Designing a minibinder against a Phyllobacterium DUF982 domain-containing protein

Target sequence: MPFASVTVLNEHTQKPTIIHSIEEAAEFILFDWPIVPGGLITSARQACLDALQGKVADEIVRDLFIAAAREAGILISTA

Starting binder: MEEEEEEESEEEYEERKEEFEQQIELAFFLLERRIRGNPHHFSVEELKKRYLVDIKKIMKRNPPDPDIEKEVLDEYDRYFEEFEEEERRER

Predicted complex (target, then binder):
């Protein structure tokens, strides 16, 4: 599935960020992810890496990104 | 001693190291996607500068061992050297 949007909270700015693509998800994971304990971010990061290499479907990235965002307490909405 | 960070767990060190490697690798593939996506709007110089900023942000947040830092920066130099060589040969 194309990347239906996911809205997450940027806790540094306290503003929502809407993620529409693997690239946007990867950028958020690298630079805007909150410093909180949690294991699912590692899986989401790997999924982004795999998808950028064509090894995994975009839907897998979206699913893992949502799960990691929920674990971190920053998930606002999914489309 | 002295300043003392008894970072014990070898497991914690390996996790942090794996995280760093993952982060750098992800940043590199993002760069490659940007180069392939729209080369007319992004100069090689601009992409080179942006990638160095990204690498440094990652290193600030998750500091690597010095020899790992050097390897990453050497790979960065080699990658962009190839692009610069090709531009030179074009003329």
């Amino acid at each position: 599935m194309p990347f239906a949007s996911v809205t997450v909270l940027n806790e540094h700015t306290q503003k929502p960020t809407i993620i529409h693509s693997i690239e946007e998800a990867a950028e958020f994971i690298l630079f805007d992810w909150p410093i909180v304990p949690g294991g699912l971010i590692t899986s989401a990061r790997q999924a982004c890496l795999d998808a950028l290499q064509g090894k995994v479907a975009d839907e897998i990235v979206r699913d893992l990104f949502i799960a990691a965002a929920r674990e971190a307490g920053i998930l606002i909405s999914t489309a | 001693m002295e300043e003392e960070e008894e970072e014990e767990s070898e497991e914690e060190y390996e996790e942090r190291k794996e995280e760093f490697e993952q982060q750098i690798e992800l940043a590199f593939f993002l760069l490659e996607r940007r180069i392939r996506g729209n080369p007319h709007h992004f100069s090689v110089e601009e992409l080179k500068k942006r990638y160095l900023v990204d690498i440094k942000k990652i290193m600030k947040r998750n500091p690597p061992d010095p020899d790992i830092e050097k390897e990453v920066l050497d790979e960065y130099d080699r990658y962009f050297e190839e692009f610069e060589e090709e531009e030179r040969r074009e003329r």

All structures and binding outcomes here are computational predictions, and none has been measured.

1. What do E4N, L47F and I58N do to the starting binder? They are predicted to weaken binding. Positions 4 and 47 make no lasting target contact before or after. In the binder's second helix, I58 grazes target L30 and F31, whereas N58 hydrogen-bonds to that leucine's backbone. Binder A27 gains contact with target L30, but binder K57 loses F31. A polar amide may suit this hydrophobic patch poorly.

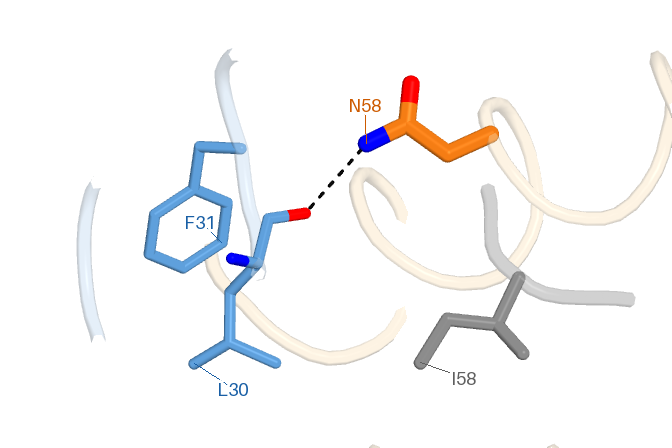
I58N near target L30 and F31, with the old binder laid onto the new pose, the old side chain gray, the new one orange and target residues blue. Dashes in these pictures mark polar contacts in a single prediction; some don't hold up in repeat predictions, and the text doesn't count them.

2. How does the first helix respond to Q23M and G37R? Predicted binding is about the same, so the starting design remains the running best. Like the glutamine, binder M23 rests against target L30 and R45. The new R37 forms a salt bridge with target E23, while binder E19 loses its bridge to R45, so gain and loss may cancel.

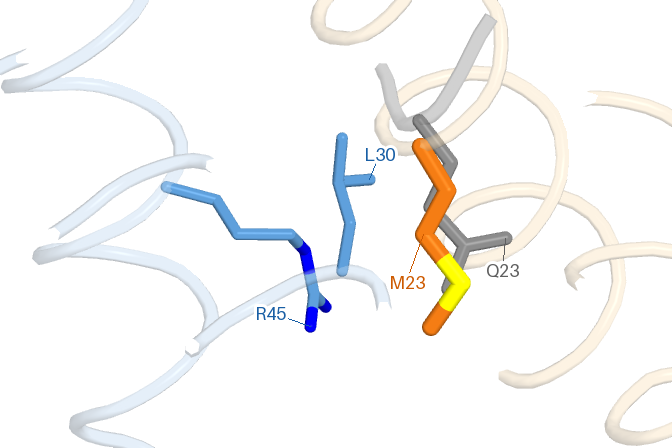
Q23M with target L30 and R45.

3. What happens with L47F and I58N, without E4N? This pair is also predicted to weaken binding, so the loss does not require E4N. Binder F47 stays off the interface, and N58 again hydrogen-bonds to the backbone of target L30. Binder K60 reaches target I35, but binder E19, Q23 and K57 lose their contacts with target R45, L30 and F31, respectively.

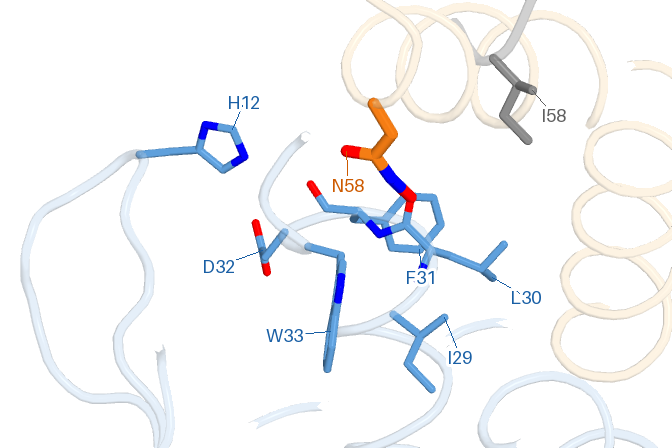
I58N beside target residues including L30 and F31, with the old binder laid onto the new pose.

4. How does a mutant with F29M, L30H and R33N in the first helix fare? Binding is predicted to weaken. Binder M29 keeps target L52 and Q53 but loses L49. Binder H30 hydrogen-bonds to the backbone of target E23 and touches target L30, giving up the leucine's contacts with A26, E27 and L52. Binder N33 touches L52 but cannot keep the arginine's salt bridge to E23. Any of these losses could contribute.

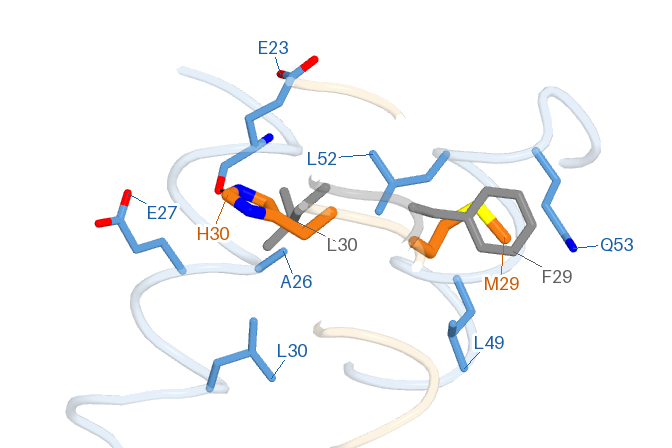
L30H and F29M with target E23, A26, E27, L30, L49, L52 and Q53.

5. What comes of L47F, Y51F and K57R in the second helix? They are predicted to strengthen binding, and this mutant becomes the running best. Binder R57 lies against target F31 as the lysine did, and positions 47 and 51 remain away from the target, so the contacts do not explain the gain. Arginine's flat end may suit the aromatic ring, or the phenylalanines may steady the binder's fold. With L47F present here, I58N looks the likelier cause of the losses in mutants 1 and 3.

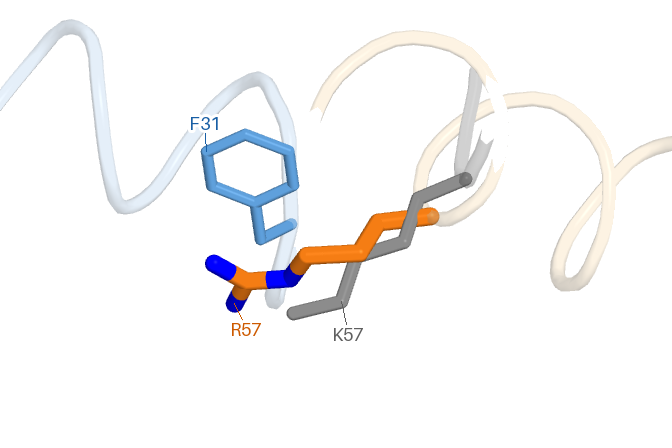
K57R beside target F31.

6. Do E19F and L30H change the new running best? The pair is predicted to weaken binding. Binder F19 touches target R45 but lacks the charge for the old salt bridge. Binder H30 shifts from target E23 toward target L30, and binder R34 loses its bridge to E27, although binder Q23 gains a hydrogen bond to R45. Both histidine mutants have fared worse, suggesting that position 30 prefers a nonpolar side chain, though L30H is never tested alone.

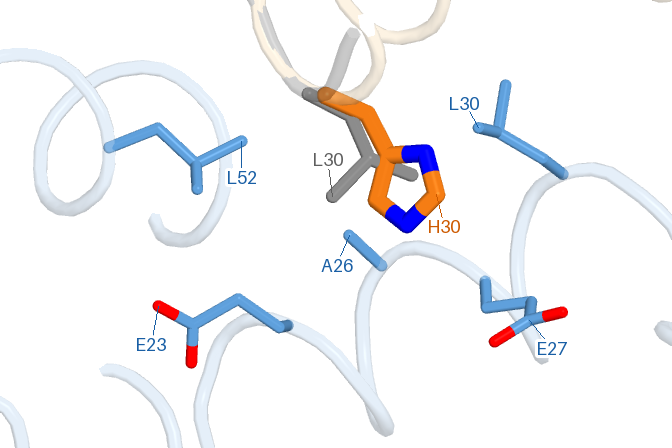
L30H with target E23, A26, E27, L30 and L52.

7. And F29V, L30M and R34K? They leave predicted binding essentially unchanged and are not kept. Binder V29 retains target L49 and L52 but not Q53. Binder M30 keeps target E23 and A26, trading E27 for L52, and K34 only brushes E27, where the arginine made a salt bridge. Nonpolar replacements seem tolerable at 29 and 30, and that bridge appears dispensable.

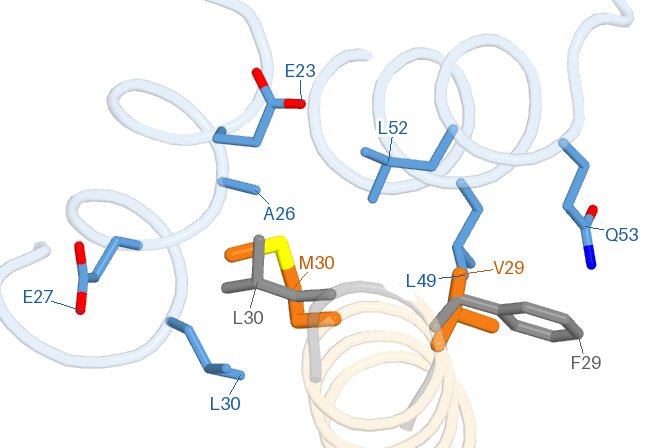
L30M and F29V with target E23, A26, E27, L30, L49, L52 and Q53.

8. What is the effect of L26T, A27W and R61W? This mutant is predicted to weaken binding sharply. Binder L26 nestles among target A26, L30, C48 and L49, whereas the smaller, polar threonine reaches only L30. Binder W27 lies against target L30 and F31, which the alanine hardly reached. Binder W61 loses the arginine's hydrogen bond to the backbone of target W33 and just skims I35. Underfilling the hydrophobic site around position 26 is a plausible cause, though the tryptophans may contribute.

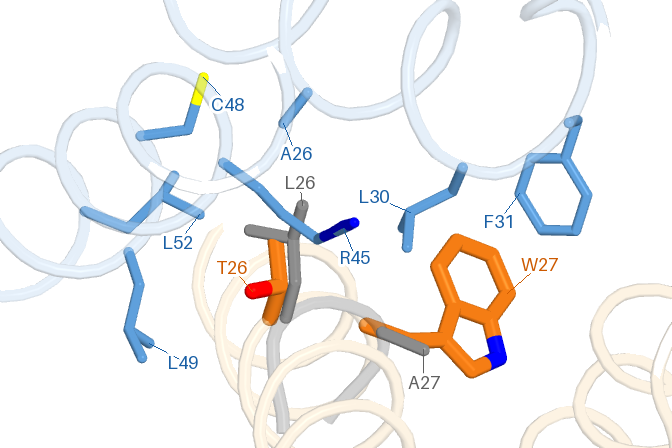
L26T and A27W with target residues including A26, L30, F31, C48 and L49.

9. Where do F29Y, R33L and R57W leave the design? Predicted binding holds level, and the running best stays. Binder Y29 keeps target L49, loses L52 and hydrogen-bonds to Q53. Binder L33 keeps L52 but gives up the salt bridge to target E23. Binder W57 stays against target F31 and adds a hydrogen bond to its backbone. The new bonds may offset the lost bridge, or these positions may simply be permissive.

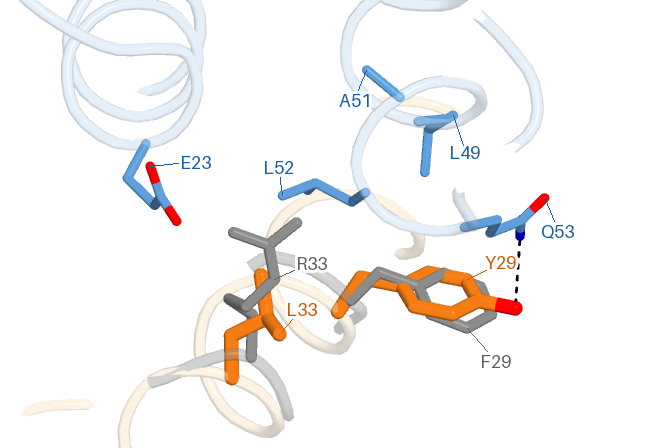
F29Y and R33L with target E23, L49, A51, L52 and Q53.

10. What about E25K, F29R and R61Y? No real change in binding is predicted, and none is carried forward. Despite the reversed charge, binder K25 touches target L49 as the glutamate did, probably through its carbon chain. Binder R29 keeps L49 but loses L52 and Q53. Binder Y61 trades the backbone hydrogen bond to target W33 for contact with H12, and binder N62 picks up I35. That bond seems replaceable, which points further toward L26T or A27W in mutant 8.

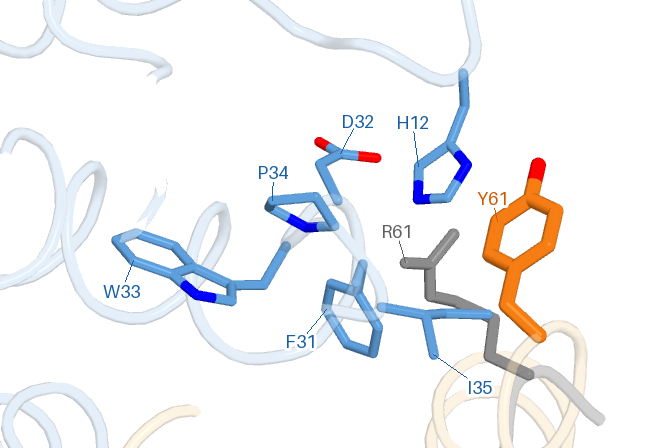
R61Y with target residues including H12, W33 and I35.

11. How do Q22D, Q23W and R57V perform together? The prediction is that they weaken binding. Binder Q22 hydrogen-bonds to target R45, Q46 and the backbone of T42. The shorter aspartate only grazes R45 and Q46, even though its charge complements the arginine. Binder W23 keeps R45 but loses target L30, and V57 still touches F31. Losing the glutamine's hydrogen bonds is a likely cost.

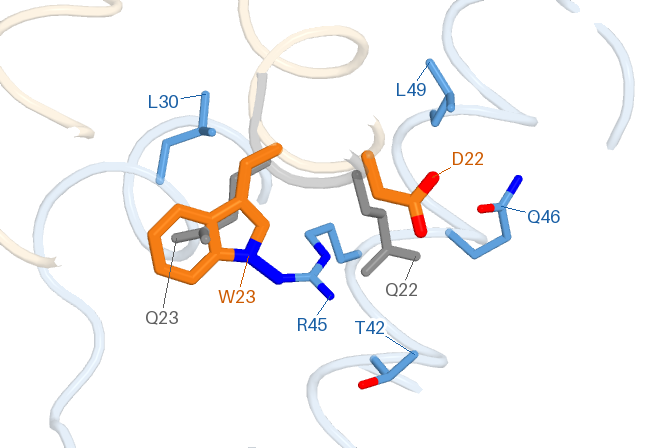
Q22D and Q23W with target L30, T42, R45, Q46 and L49.

12. What if Q23W is paired with Q22Y instead? This combination, too, is predicted to weaken binding. Binder Y22 makes none of the glutamine's hydrogen bonds and has only faint contact with target R45 and L49. Binder W23 now spans target I29, L30 and R45, and binder R61 gains a hydrogen bond to the backbone of target L30. Glutamine's reach and amide group probably matter at 22, but both replacements come with Q23W, which could share the blame.

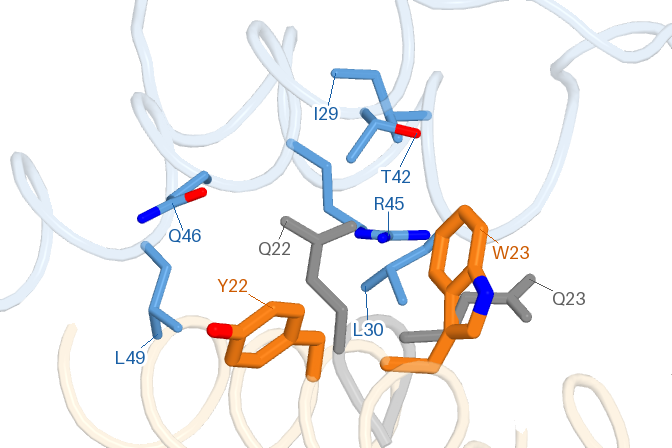
Q22Y and Q23W with target I29, L30, T42, R45, Q46 and L49.

13. What follows from Q23L, L26F and I58Q? They are predicted to weaken binding severely. The complex cannot be modelled reliably, so the new contacts are unknown. In the running best, binder Q23, L26 and I58 all meet target L30. Phenylalanine may be too bulky for the leucine's site, and glutamine at 58 again puts an amide by a hydrophobic patch, but the effects cannot be separated.

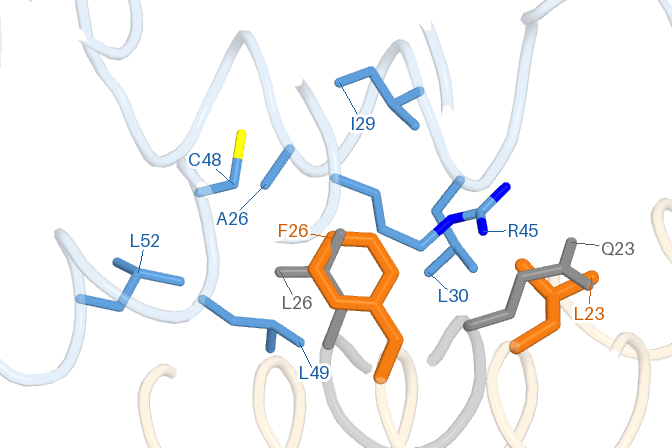
L26F and Q23L with target residues including A26, L30, R45, C48 and L49.

14. How does the binder fare with Q23M and E45A? The pair is predicted to strengthen binding and joins L47F, Y51F and K57R in the running best. Binder M23 keeps target R45 but loses target L30, and binder position 45, in the second helix, has no lasting target contact either way. These contacts offer no explanation. Alanine may favor the helix, or methionine may fit better along the arginine's carbon chain, though Q23M brought no gain alongside G37R in mutant 2.

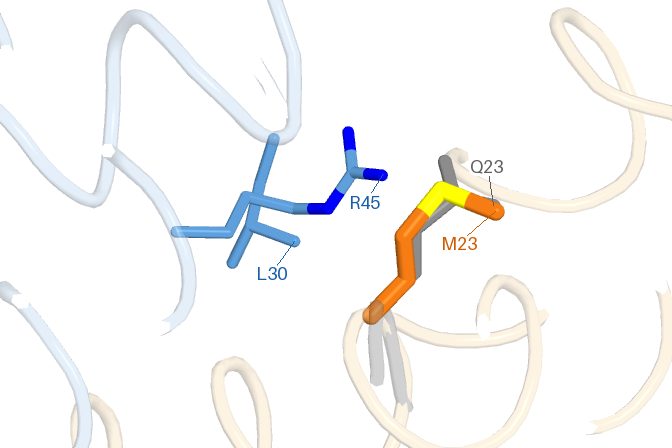
Q23M beside target L30 and R45.

15. What do E25A and P63E do? Together they are predicted to weaken binding. Binder A25 scarcely reaches target L49, which the glutamate lay against, and loop position 63 stays clear of the target. Binder M23 gains target L30, but binder I58 loses it. Also gone are the salt bridge from binder E19 to target R45 and the hydrogen bond from binder R33 to the backbone of target L52. Position 25 may need length, or removing the proline may loosen the loop.

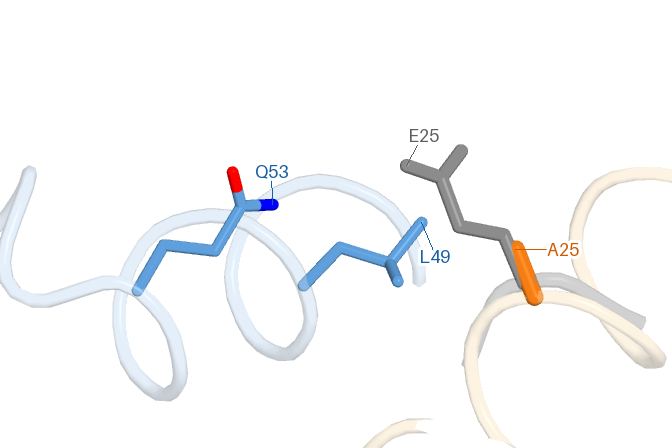
E25A with target L49 and Q53.

16. How do L26Y, L30Q and I58V affect the complex? They are predicted to weaken binding greatly, and no trustworthy bound arrangement emerges. The original binder residues form a hydrophobic face, with L26 among target A26, L30, R45, C48 and L49, L30 against target E23, A26 and E27, and I58 against target L30 and F31. Every mutant that alters binder L26 has fared far worse, suggesting a close fit for leucine, though other mutations always accompany the change.

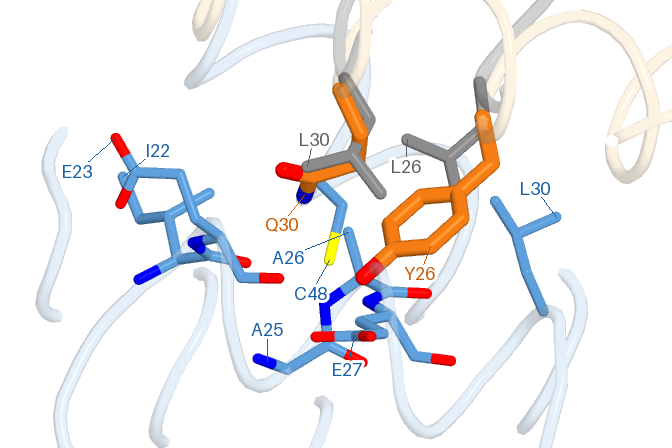
L26Y and L30Q near target residues including E23, A26, E27, L30 and C48, with the mutant laid onto the earlier design's pose.

17. What is the result of F29A and R33G? Binding is predicted to weaken. Binder F29 lies against target L52 and Q53, while alanine only brushes L49 and L52. Glycine loses all the contacts of binder R33, including the salt bridge to target E23 and the hydrogen bond to the backbone of L52. Both positions have tolerated other residues, so shrinking them together may leave L52 uncovered, and glycine may also destabilize the helix.

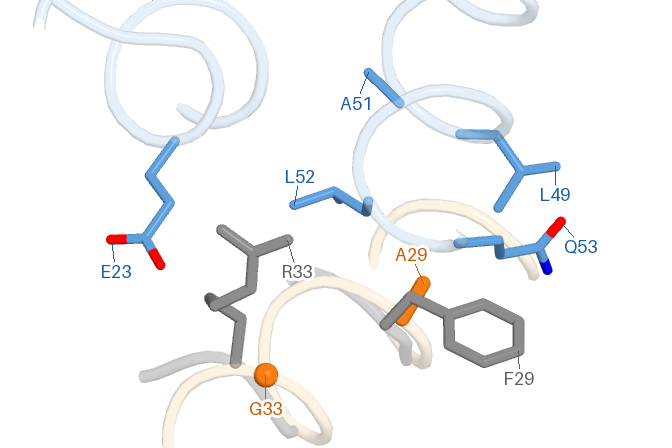
R33G and F29A with target E23, L49, A51, L52 and Q53.

18. What happens with M23L and E25K? These mutations are predicted to weaken binding. Binder L23 and K25 keep their predecessors' contacts with target R45 and L49, respectively. Binder A27 gains target L30, while binder E19 loses its salt bridge to R45. E25K was tolerated in mutant 10, which casts some suspicion on the branched leucine, but mutant 2 lost the same bridge without a net cost, so the cause is uncertain.

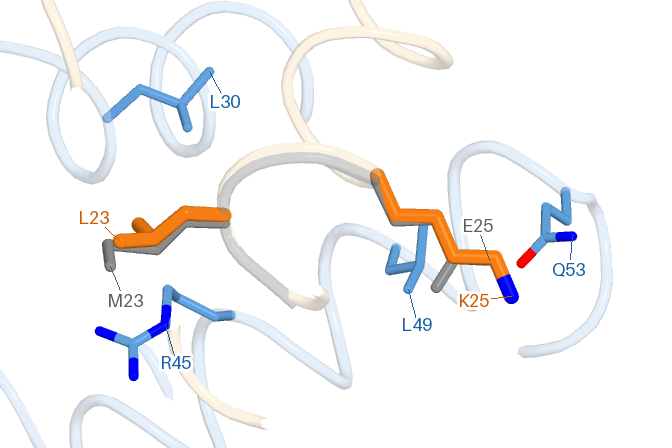
M23L and E25K with target L30, R45, L49 and Q53.

The best design overall is mutant 14, which carries Q23M, E45A, L47F, Y51F and K57R. It is predicted to bind far more strongly than the starting binder, with a confidently modelled interface.

Final binder: MEEEEEEESEEEYEERKEEFEQMIELAFFLLERRIRGNPHHFSVAEFKKRFLVDIKRIMKRNPPDPDIEKEVLDEYDRYFEEFEEEERRER

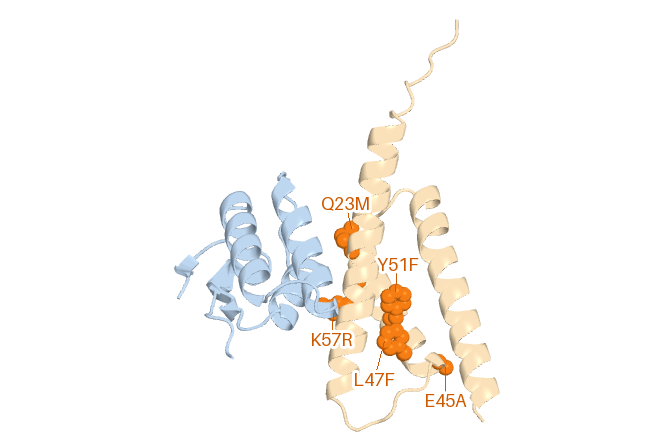
The final complex, with the target pale blue, the binder pale orange and the side chains that differ from the start as orange spheres.

What does this target want from a binder? The predictions favor a hydrophobic center, with leucine at binder position 26 among target A26, L30, C48 and L49, leucine or methionine at 30, and isoleucine at 58 against target L30 and F31. Beside it, they favor glutamine at 22 for hydrogen bonds to target T42, R45 and Q46, with binder M23 and E19 also meeting R45. A large side chain at 57, such as arginine, suits target F31.

The edges look more forgiving. Binder position 25 takes a long side chain of either charge against target L49, and 29 accepts valine, tyrosine or arginine as well as phenylalanine. The salt bridges from binder R33 and R34 to target E23 and E27, and the hydrogen bond from binder R61, can each be lost in mutants with little predicted change. Residues away from the interface may also matter, since both gains include them.

The predictions argue against threonine or aromatic rings at binder position 26, polar replacements at 30 or 58, replacing Q22 while placing tryptophan at 23, and stripping 29 and 33 down to alanine and glycine. Because every mutant combines mutations, each of these preferences is an inference.